# Nanobody mutations against a RelE/ParE family toxin

The target is a type II toxin-antitoxin system RelE/ParE family toxin from Pseudonocardiaceae.

Target sequence: MTYSVKVLRPARKVLEKLARAQPKHAEAIEDAIEDLAEEPRPRCGKPLTGVPGVWRIRVGGYRVCYTINDGELLVLVVTISTRDDVYQMLRRYLGQ

Starting nanobody, the first template (numbered sequentially, not by an antibody scheme): EVQLVESGGGLVQAGGSLRLSCVASGINLRRRVMAWYRQPPGNERDWVATILIFFTAYADSVKGRFTVSRDNAKNTLYLQMNSLEPEDTATYYCWDSREEIWGQGTLVTVSS

Predicted starting complex, target first:
């Protein structure tokens, strides 16, 4: 079963910066994101404490935060961050 | 062994167009982060564009004029260059992020 994957603007901005400065990191992150299409709940992923409905995986020091919609077979990558306070960043973006 | 071979460079008048090709061997371009760089005569190598899985990023100087695409069946990366200007004169290189290898380059000369 294959999910559609969409990368939202906050996560896209991070990848755009990495595309020039650290393209190997961008590749690793995008490979992990693409793999979510086949398995949105991988062993290395877990629900993000304090942000309902958000999952995260780690790639090379980055946290990739995403949502899963099983009814629409959709993964939305909402942010990519190295910061420990990703919870506050996500609350601001999601308007919660 | 991984090899990248650029082609399609040449002499073109300002305002013209060229399409560069980068044929890869020893790697599969699917899902691969690849880039185009250029080195103007006597200057440092400049970033042009990076093709990612979900989108392509461009240098400000080429946005709207250059387009990167890939053909997975031909294992080839393309750079379509439109509205060329004399400052676009350079040797253009393709680059693979994973192996960190360069092609030999192809010379583009834009005359005024």

Every structure and binding outcome here is a prediction, with no experimental measurement behind it.

## L52->I/F55->Y/R98->N

Problem: What does the nanobody mutation set L52->I/F55->Y/R98->N do to predicted affinity?

Solution: It reduces it sharply, and the template stays. In the template's CDR2, L52 touches target A19 and E30, and F55 lies against target R12, L15 and E16. In CDR3, R98 forms salt bridges with target E27 and D31. The mutant has no reliable docking position, so we cannot separate the effects of new branching, an added hydroxyl and a lost charge.

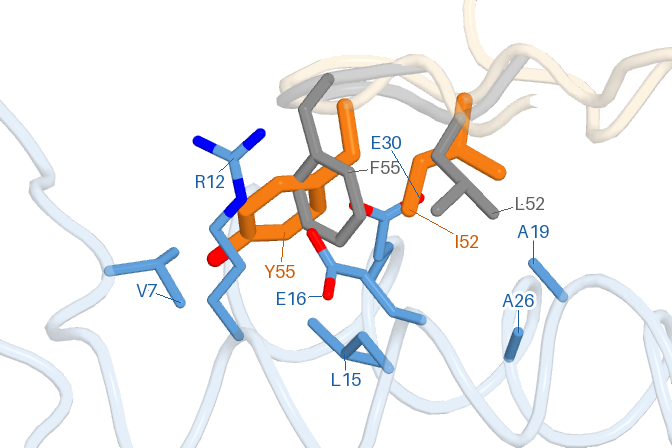
F55->Y and L52->I, laid onto the template's pose near target R12, L15, A19 and E30, with old side chains gray, new ones orange and target residues blue. Each close-up shows one of several predicted models, with close polar atoms joined by dashes; the text goes by what most predictions agree on, which may be fewer bonds.

## R32->Y/I53->T/S97->Y

Problem: Explain what R32->Y/I53->T/S97->Y does to modelled binding.

Solution: It impairs it severely and is dropped. In the template, R32 in CDR1 only grazes target E27, I53 meets target E30 through packing and a backbone hydrogen bond, and S97 hydrogen-bonds to target E27 beside P23. The mutant cannot be placed with confidence. Threonine offers less nonpolar surface and tyrosine needs more room than serine; either might matter.

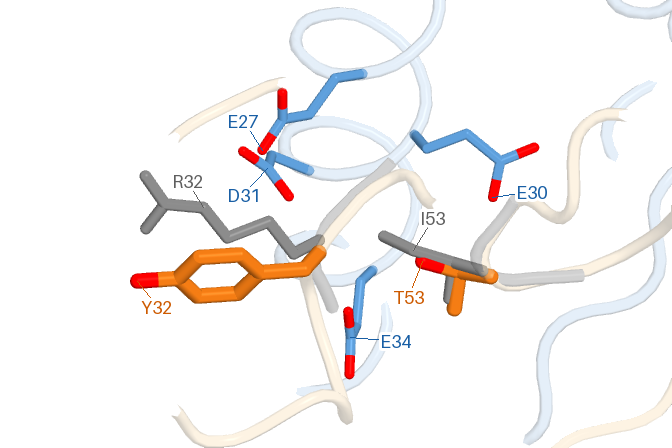
I53->T and R32->Y near target E27, E30, D31 and E34.

## T50->W/S97->H/R98->H

Problem: Any predicted binding penalty from T50->W/S97->H/R98->H?

Solution: Yes, a heavy one, so the template stands. Its T50, in CDR2, touches target A19 and hydrogen-bonds to that residue's backbone. Tryptophan is far bulkier, and mostly neutral histidine is a doubtful substitute for R98 opposite target E27 and D31. With no trustworthy pose, these remain suspicions.

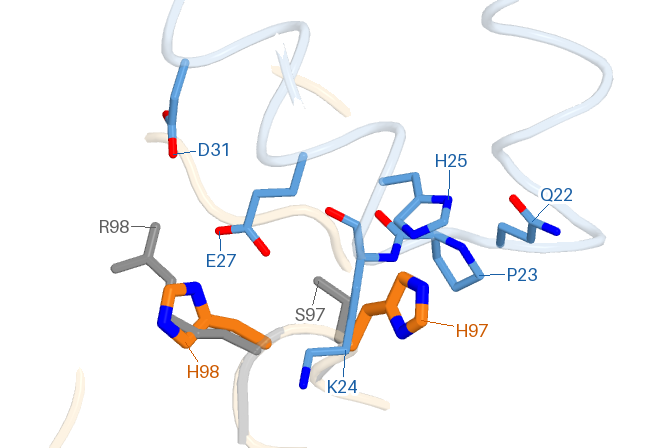
S97->H and R98->H, laid onto the template's pose near target P23, K24, E27 and D31.

## R30->P/R32->Q/F54->P

Problem: How does R30->P/R32->Q/F54->P change expected affinity?

Solution: It lowers it greatly and is discarded. The template's R30 and R32 contribute little direct contact, but F54 nestles among target V5, V7, E30, I33 and E34, with a backbone hydrogen bond to E30. Proline removes both the aromatic ring and the backbone NH. That plausibly explains the uncertain docking, though the CDR1 mutations may contribute.

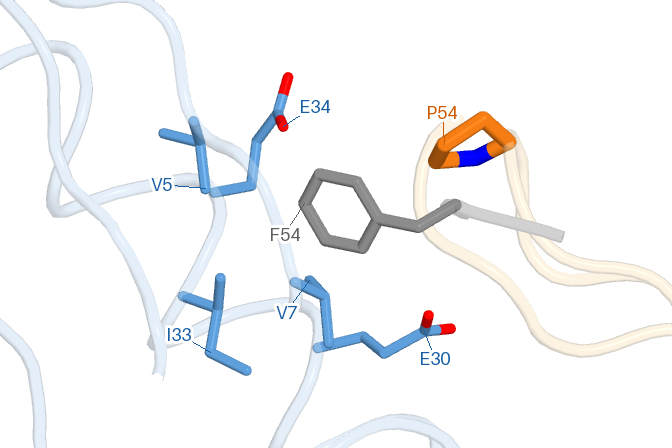
F54->P, laid onto the template's pose near target V5, V7, E30, I33 and E34.

## V33->K/F54->N/F55->Y

Problem: Explain the effect of V33->K/F54->N/F55->Y on computed binding.

Solution: It weakens it drastically, and we keep the template. There, V33 in CDR1 rests against target E27. Lysine could in principle pair with that acid, but no dependable pose emerges. Polar asparagine seems a poor match for target V5, V7 and I33, although this mutant does not test it alone.

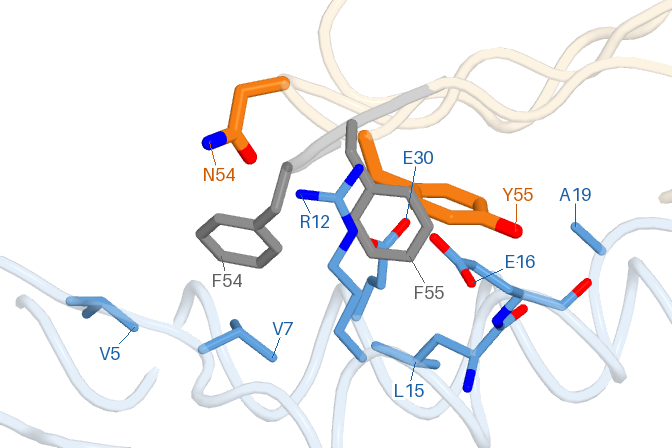
F54->N and F55->Y, laid onto the template's pose near target V5, V7, R12 and L15.

## R31->N/V33->F/S97->N

Problem: Does R31->N/V33->F/S97->N carry a predicted binding penalty?

Solution: Yes, a large one; the template is unchanged. Its R31, in CDR1, forms salt bridges with target D31 and D35, hydrogen-bonds to the D31 backbone and touches E34. Asparagine gives up that charge, while the other mutations enlarge side chains facing target E27. The docking is unresolved, and so is the blame.

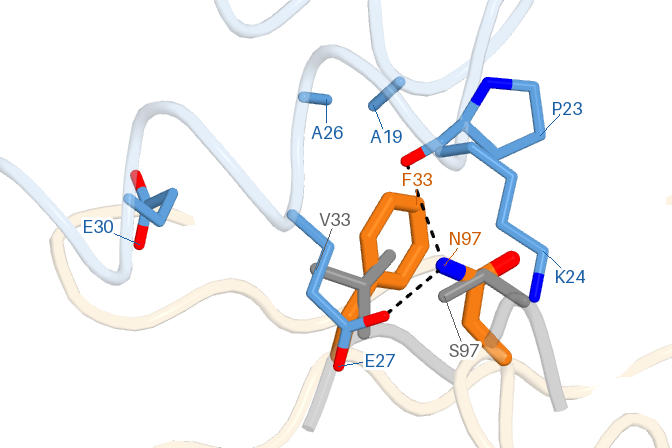
V33->F and S97->N near target P23, A26 and E27.

## F55->Y/S97->K/R98->H

Problem: What happens to predicted affinity with F55->Y/S97->K/R98->H?

Solution: It falls steeply, and the mutant is set aside without a credible pose. The positive charge moves from binder position 98 to 97, possibly disrupting the bonds to target E27 and D31. Tyrosine again brings a hydroxyl toward target L15, but it always comes with other mutations, so its own cost is unknown.

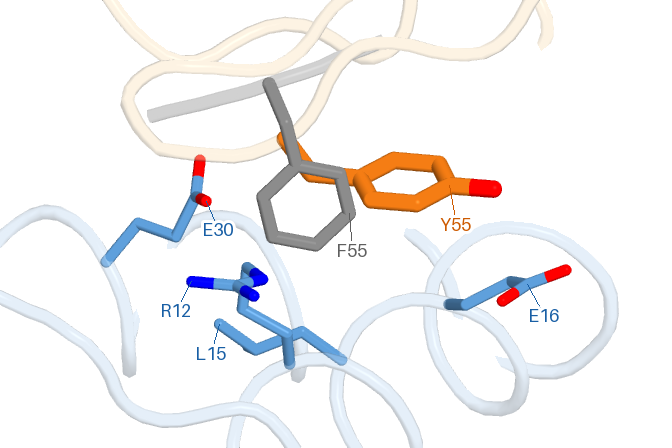
F55->Y near target R12, L15, E16 and E30.

## V33->F

Problem: Explain what V33->F alone does to modelled binding.

Solution: It impairs it severely, so the template remains. Valine fits against target E27, whereas the phenylalanine mutant finds no convincing placement. This time a single mutation is responsible. We can infer that the ring lacks room among this template's neighbouring side chains.

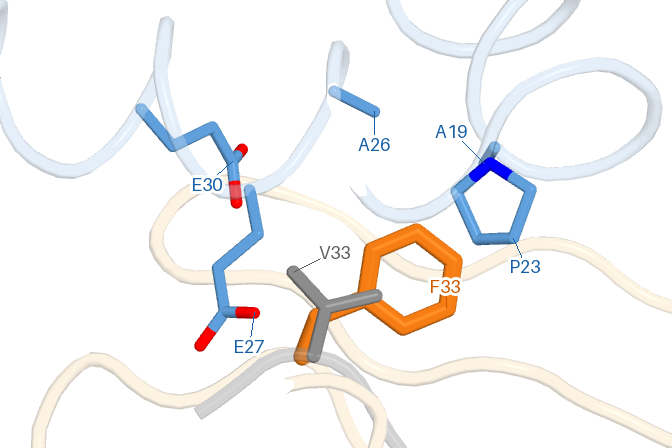
V33->F near target P23, A26, E27 and E30.

## V33->P/F54->W/F55->H

Problem: Any expected binding penalty from V33->P/F54->W/F55->H?

Solution: Yes, a clear one, and the mutant is not kept. P33 still touches target E27. W54 retains target E30 and E34 but loses V5, V7 and I33. H55 keeps target R12 and hydrogen-bonds to E30, but leaves L15 and E16. Elsewhere, binder R31 shifts a salt bridge from target D35 to E34, and binder S97 loses its bond to E27. The new polar contacts apparently cannot repay losses that include so much hydrophobic packing.

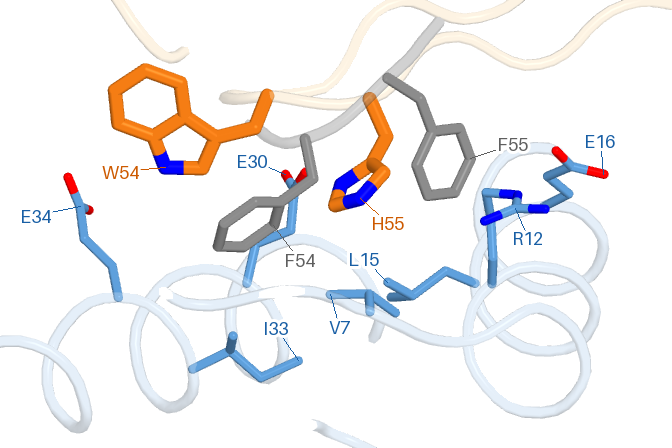
F54->W and F55->H near target V7, R12, L15, E30 and I33.

## I53->G

Problem: What does I53->G do to computed affinity?

Solution: It reduces it greatly and is rejected. The template's I53 leans on target E30 and hydrogen-bonds to it through the backbone; the mutant has no settled pose. Glycine could still make that bond, so the likelier causes are lost packing and a floppier CDR2.

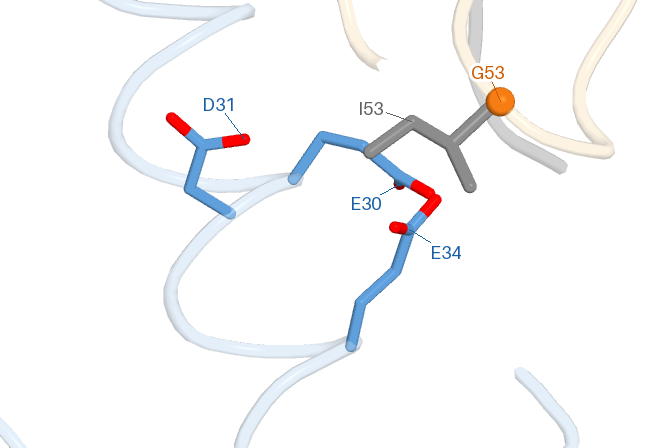
I53->G near target E30, D31 and E34.

## R31->K

Problem: Explain how R31->K affects predicted binding.

Solution: It enhances it, and this mutant becomes the template. Arginine reaches target D31 and D35. Lysine gives those up, keeps touching target E34 and forms a salt bridge with it, while binder I53 also gains contact with E34. The slimmer cation may let both loops settle against this acidic stretch of helix, though the contacts alone do not make the gain obvious.

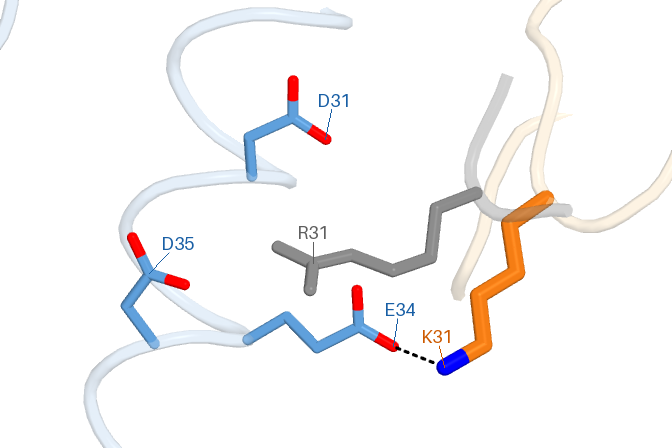
R31->K near target D31, E34 and D35.

## F55->L/S97->I/R98->W

Problem: Is there a modelled binding penalty from F55->L/S97->I/R98->W?

Solution: Yes, a distinct one, so the K31 template stays. L55 preserves the contacts with target R12, L15 and E16. I97 trades a hydrogen bond to target E27 for packing against P23 and K24. W98 touches target K24 and hydrogen-bonds to E27, but cannot form arginine's salt bridge. Binder I53, W95 and E100 also lose packing. This charged patch probably prefers polar partners in CDR3.

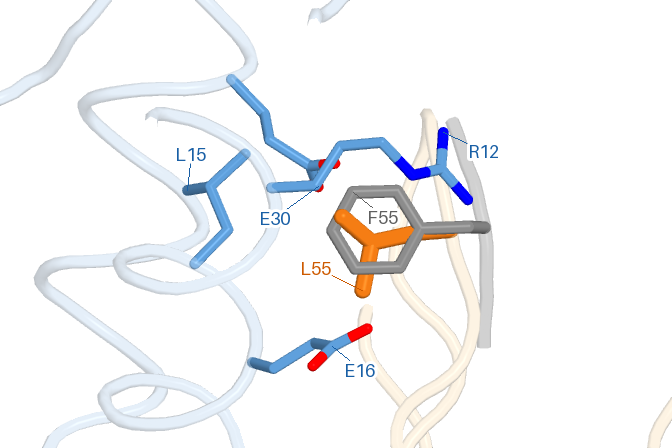
F55->L near target R12, L15, E16 and E30.

## V33->F

Problem: With K31 in the template, what does V33->F do to expected affinity?

Solution: It reduces it sharply and is not adopted. Valine's contact with target E27 again gives way to an indeterminate pose. Lysine at binder position 31 evidently does not make this site accept the ring.

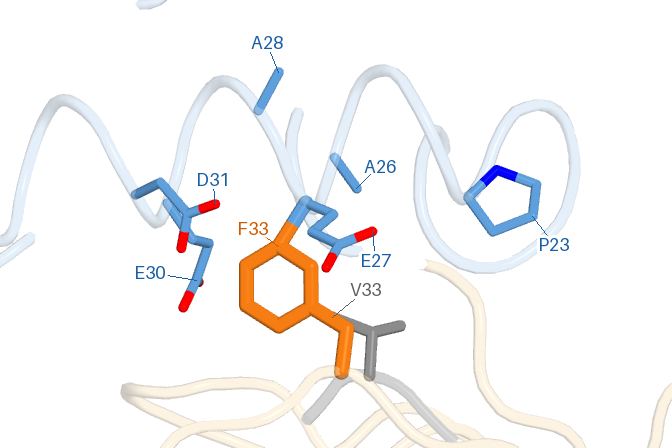
V33->F near target P23, A26, E27 and E30.

## L52->G/S97->N/R98->K

Problem: Explain what L52->G/S97->N/R98->K does to computed binding.

Solution: It enhances it, and all three mutations join the template. G52 gives up leucine's packing against target A19 and E30, only brushing the latter. N97 keeps the hydrogen bond to target E27, touches P23 and bonds to its backbone. K98 lies against target E27 without arginine's salt bridge.

Binder F55 now reaches target A19 and E30, and binder V33 gains a backbone hydrogen bond to E27, although T50 loses its bond to target A19. Removing leucine may let the neighbours close in while asparagine anchors CDR3, but the credit belongs to the set.

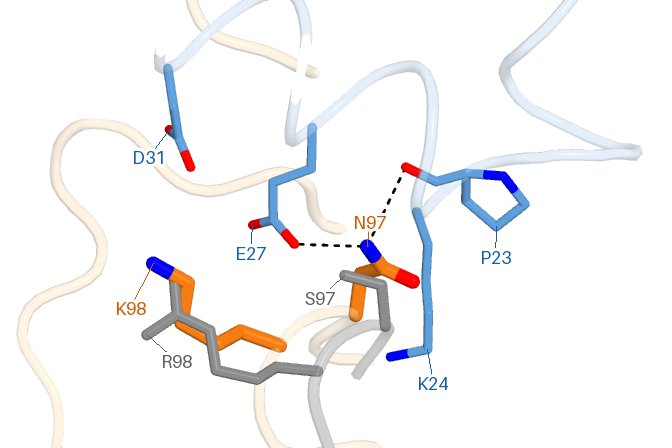
S97->N and R98->K near target P23, K24, E27 and D31.

## V33->L/I53->P/A57->P

Problem: Any predicted binding penalty from V33->L/I53->P/A57->P?

Solution: Yes, a severe one, and the template holds. Its V33 meets target E27, I53 meets target E30 and E34, and A57 in CDR2 touches target E16. The mutant's placement is unreliable. The prolines could distort CDR2, and P53 has no backbone NH to offer target E30, but no mutation is isolated here.

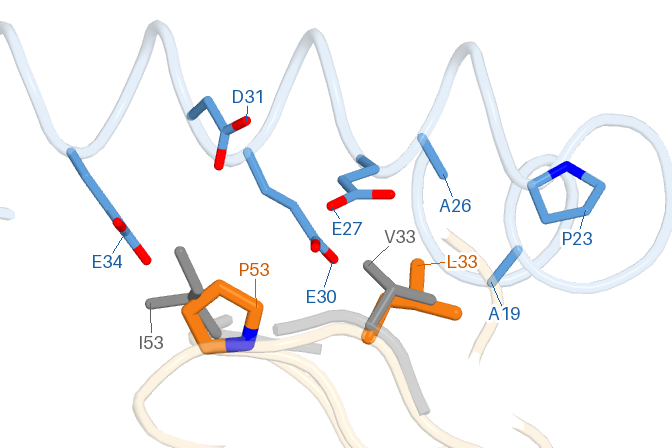
V33->L and I53->P near target A26, E27, E30 and E34.

## V33->F

Problem: With K31, G52, N97 and K98 in the template, what does V33->F do to modelled affinity?

Solution: It raises it, and F33 is carried forward. Valine contacts only target E27. Phenylalanine loses the backbone hydrogen bond there but spreads across target P23, A26 and E27. Binder N97 gains packing against target E27, and K98 forms a salt bridge with target D31.

Why the reversal? The templates that reject this ring lack L52->G/S97->N/R98->K. A reasonable inference is that G52 vacates the space it needs, though the CDR3 mutations may also help.

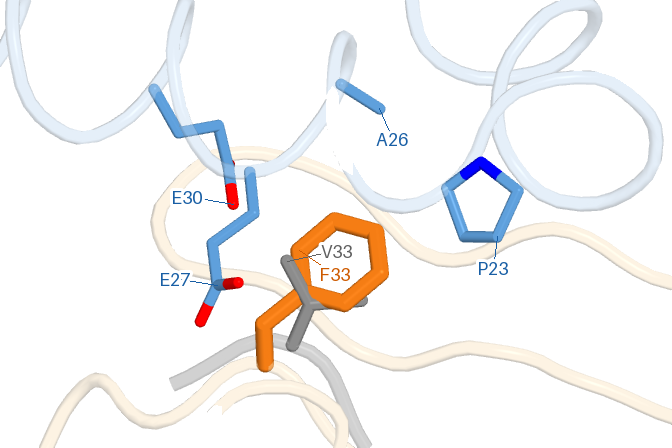
V33->F near target P23, A26, E27 and E30.

## E100->T

Problem: Explain what E100->T does to predicted binding.

Solution: It leaves it about unchanged, so the template keeps E100. This CDR3 glutamate touches target K24 and forms a salt bridge with it, whereas threonine hardly reaches it. Binder K98 gains contact with target E27. That may compensate, or the salt bridge may simply be worth little.

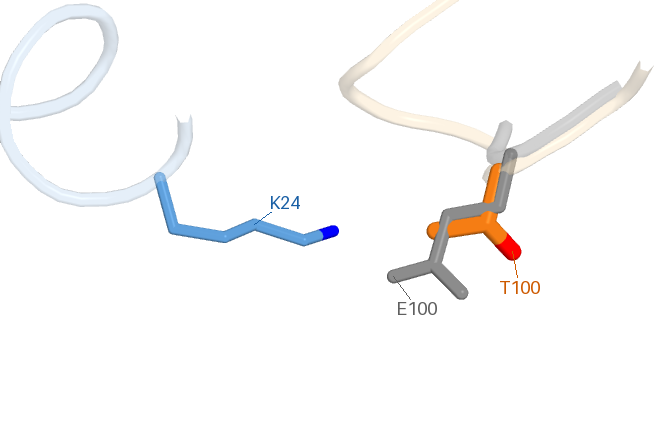
E100->T near target K24.

## What this target wants from a binder

The best design carries R31->K/V33->F/L52->G/S97->N/R98->K. It is predicted to bind far better than the starting nanobody, with a confidently modelled interface.

Final sequence: EVQLVESGGGLVQAGGSLRLSCVASGINLRKRFMAWYRQPPGNERDWVATIGIFFTAYADSVKGRFTVSRDNAKNTLYLQMNSLEPEDTATYYCWDNKEEIWGQGTLVTVSS

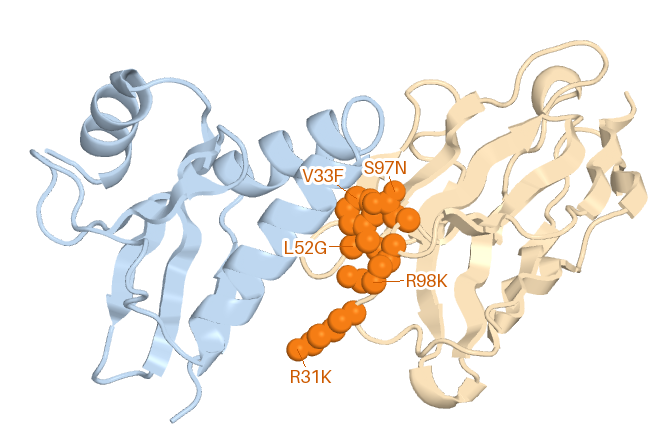
The whole final complex, with the target pale blue, the binder pale orange and side chains that differ from the start as orange spheres.

The predictions favor a hydrophobic CDR2. Binder F54 covers target V5, V7 and I33, F55 covers target L15 and A19, and I53 rests on target E30 and E34. The backbones of I53 and F54 hydrogen-bond to target E30. Binder W47, T50 and A57 add contacts with target R20, A19 and E16, respectively.

Around that core, they favor cations facing the target's acidic helix: binder K31 opposite E34 and K98 opposite D31. Binder position 97 suits a compact polar side chain, with asparagine bonding to target E27 and the backbone of P23 and K24. The acid at binder position 100 appears optional.

They favor phenylalanine at binder position 33, over target P23, A26 and E27, only in the company of G52, N97 and K98. Avoid that ring in the original surroundings, and avoid glycine at 53. On the weaker evidence of combined mutations, the predictions also disfavor prolines in CDR2, polar replacements for F54 or F55, and removing the positive charge at 31 or 98.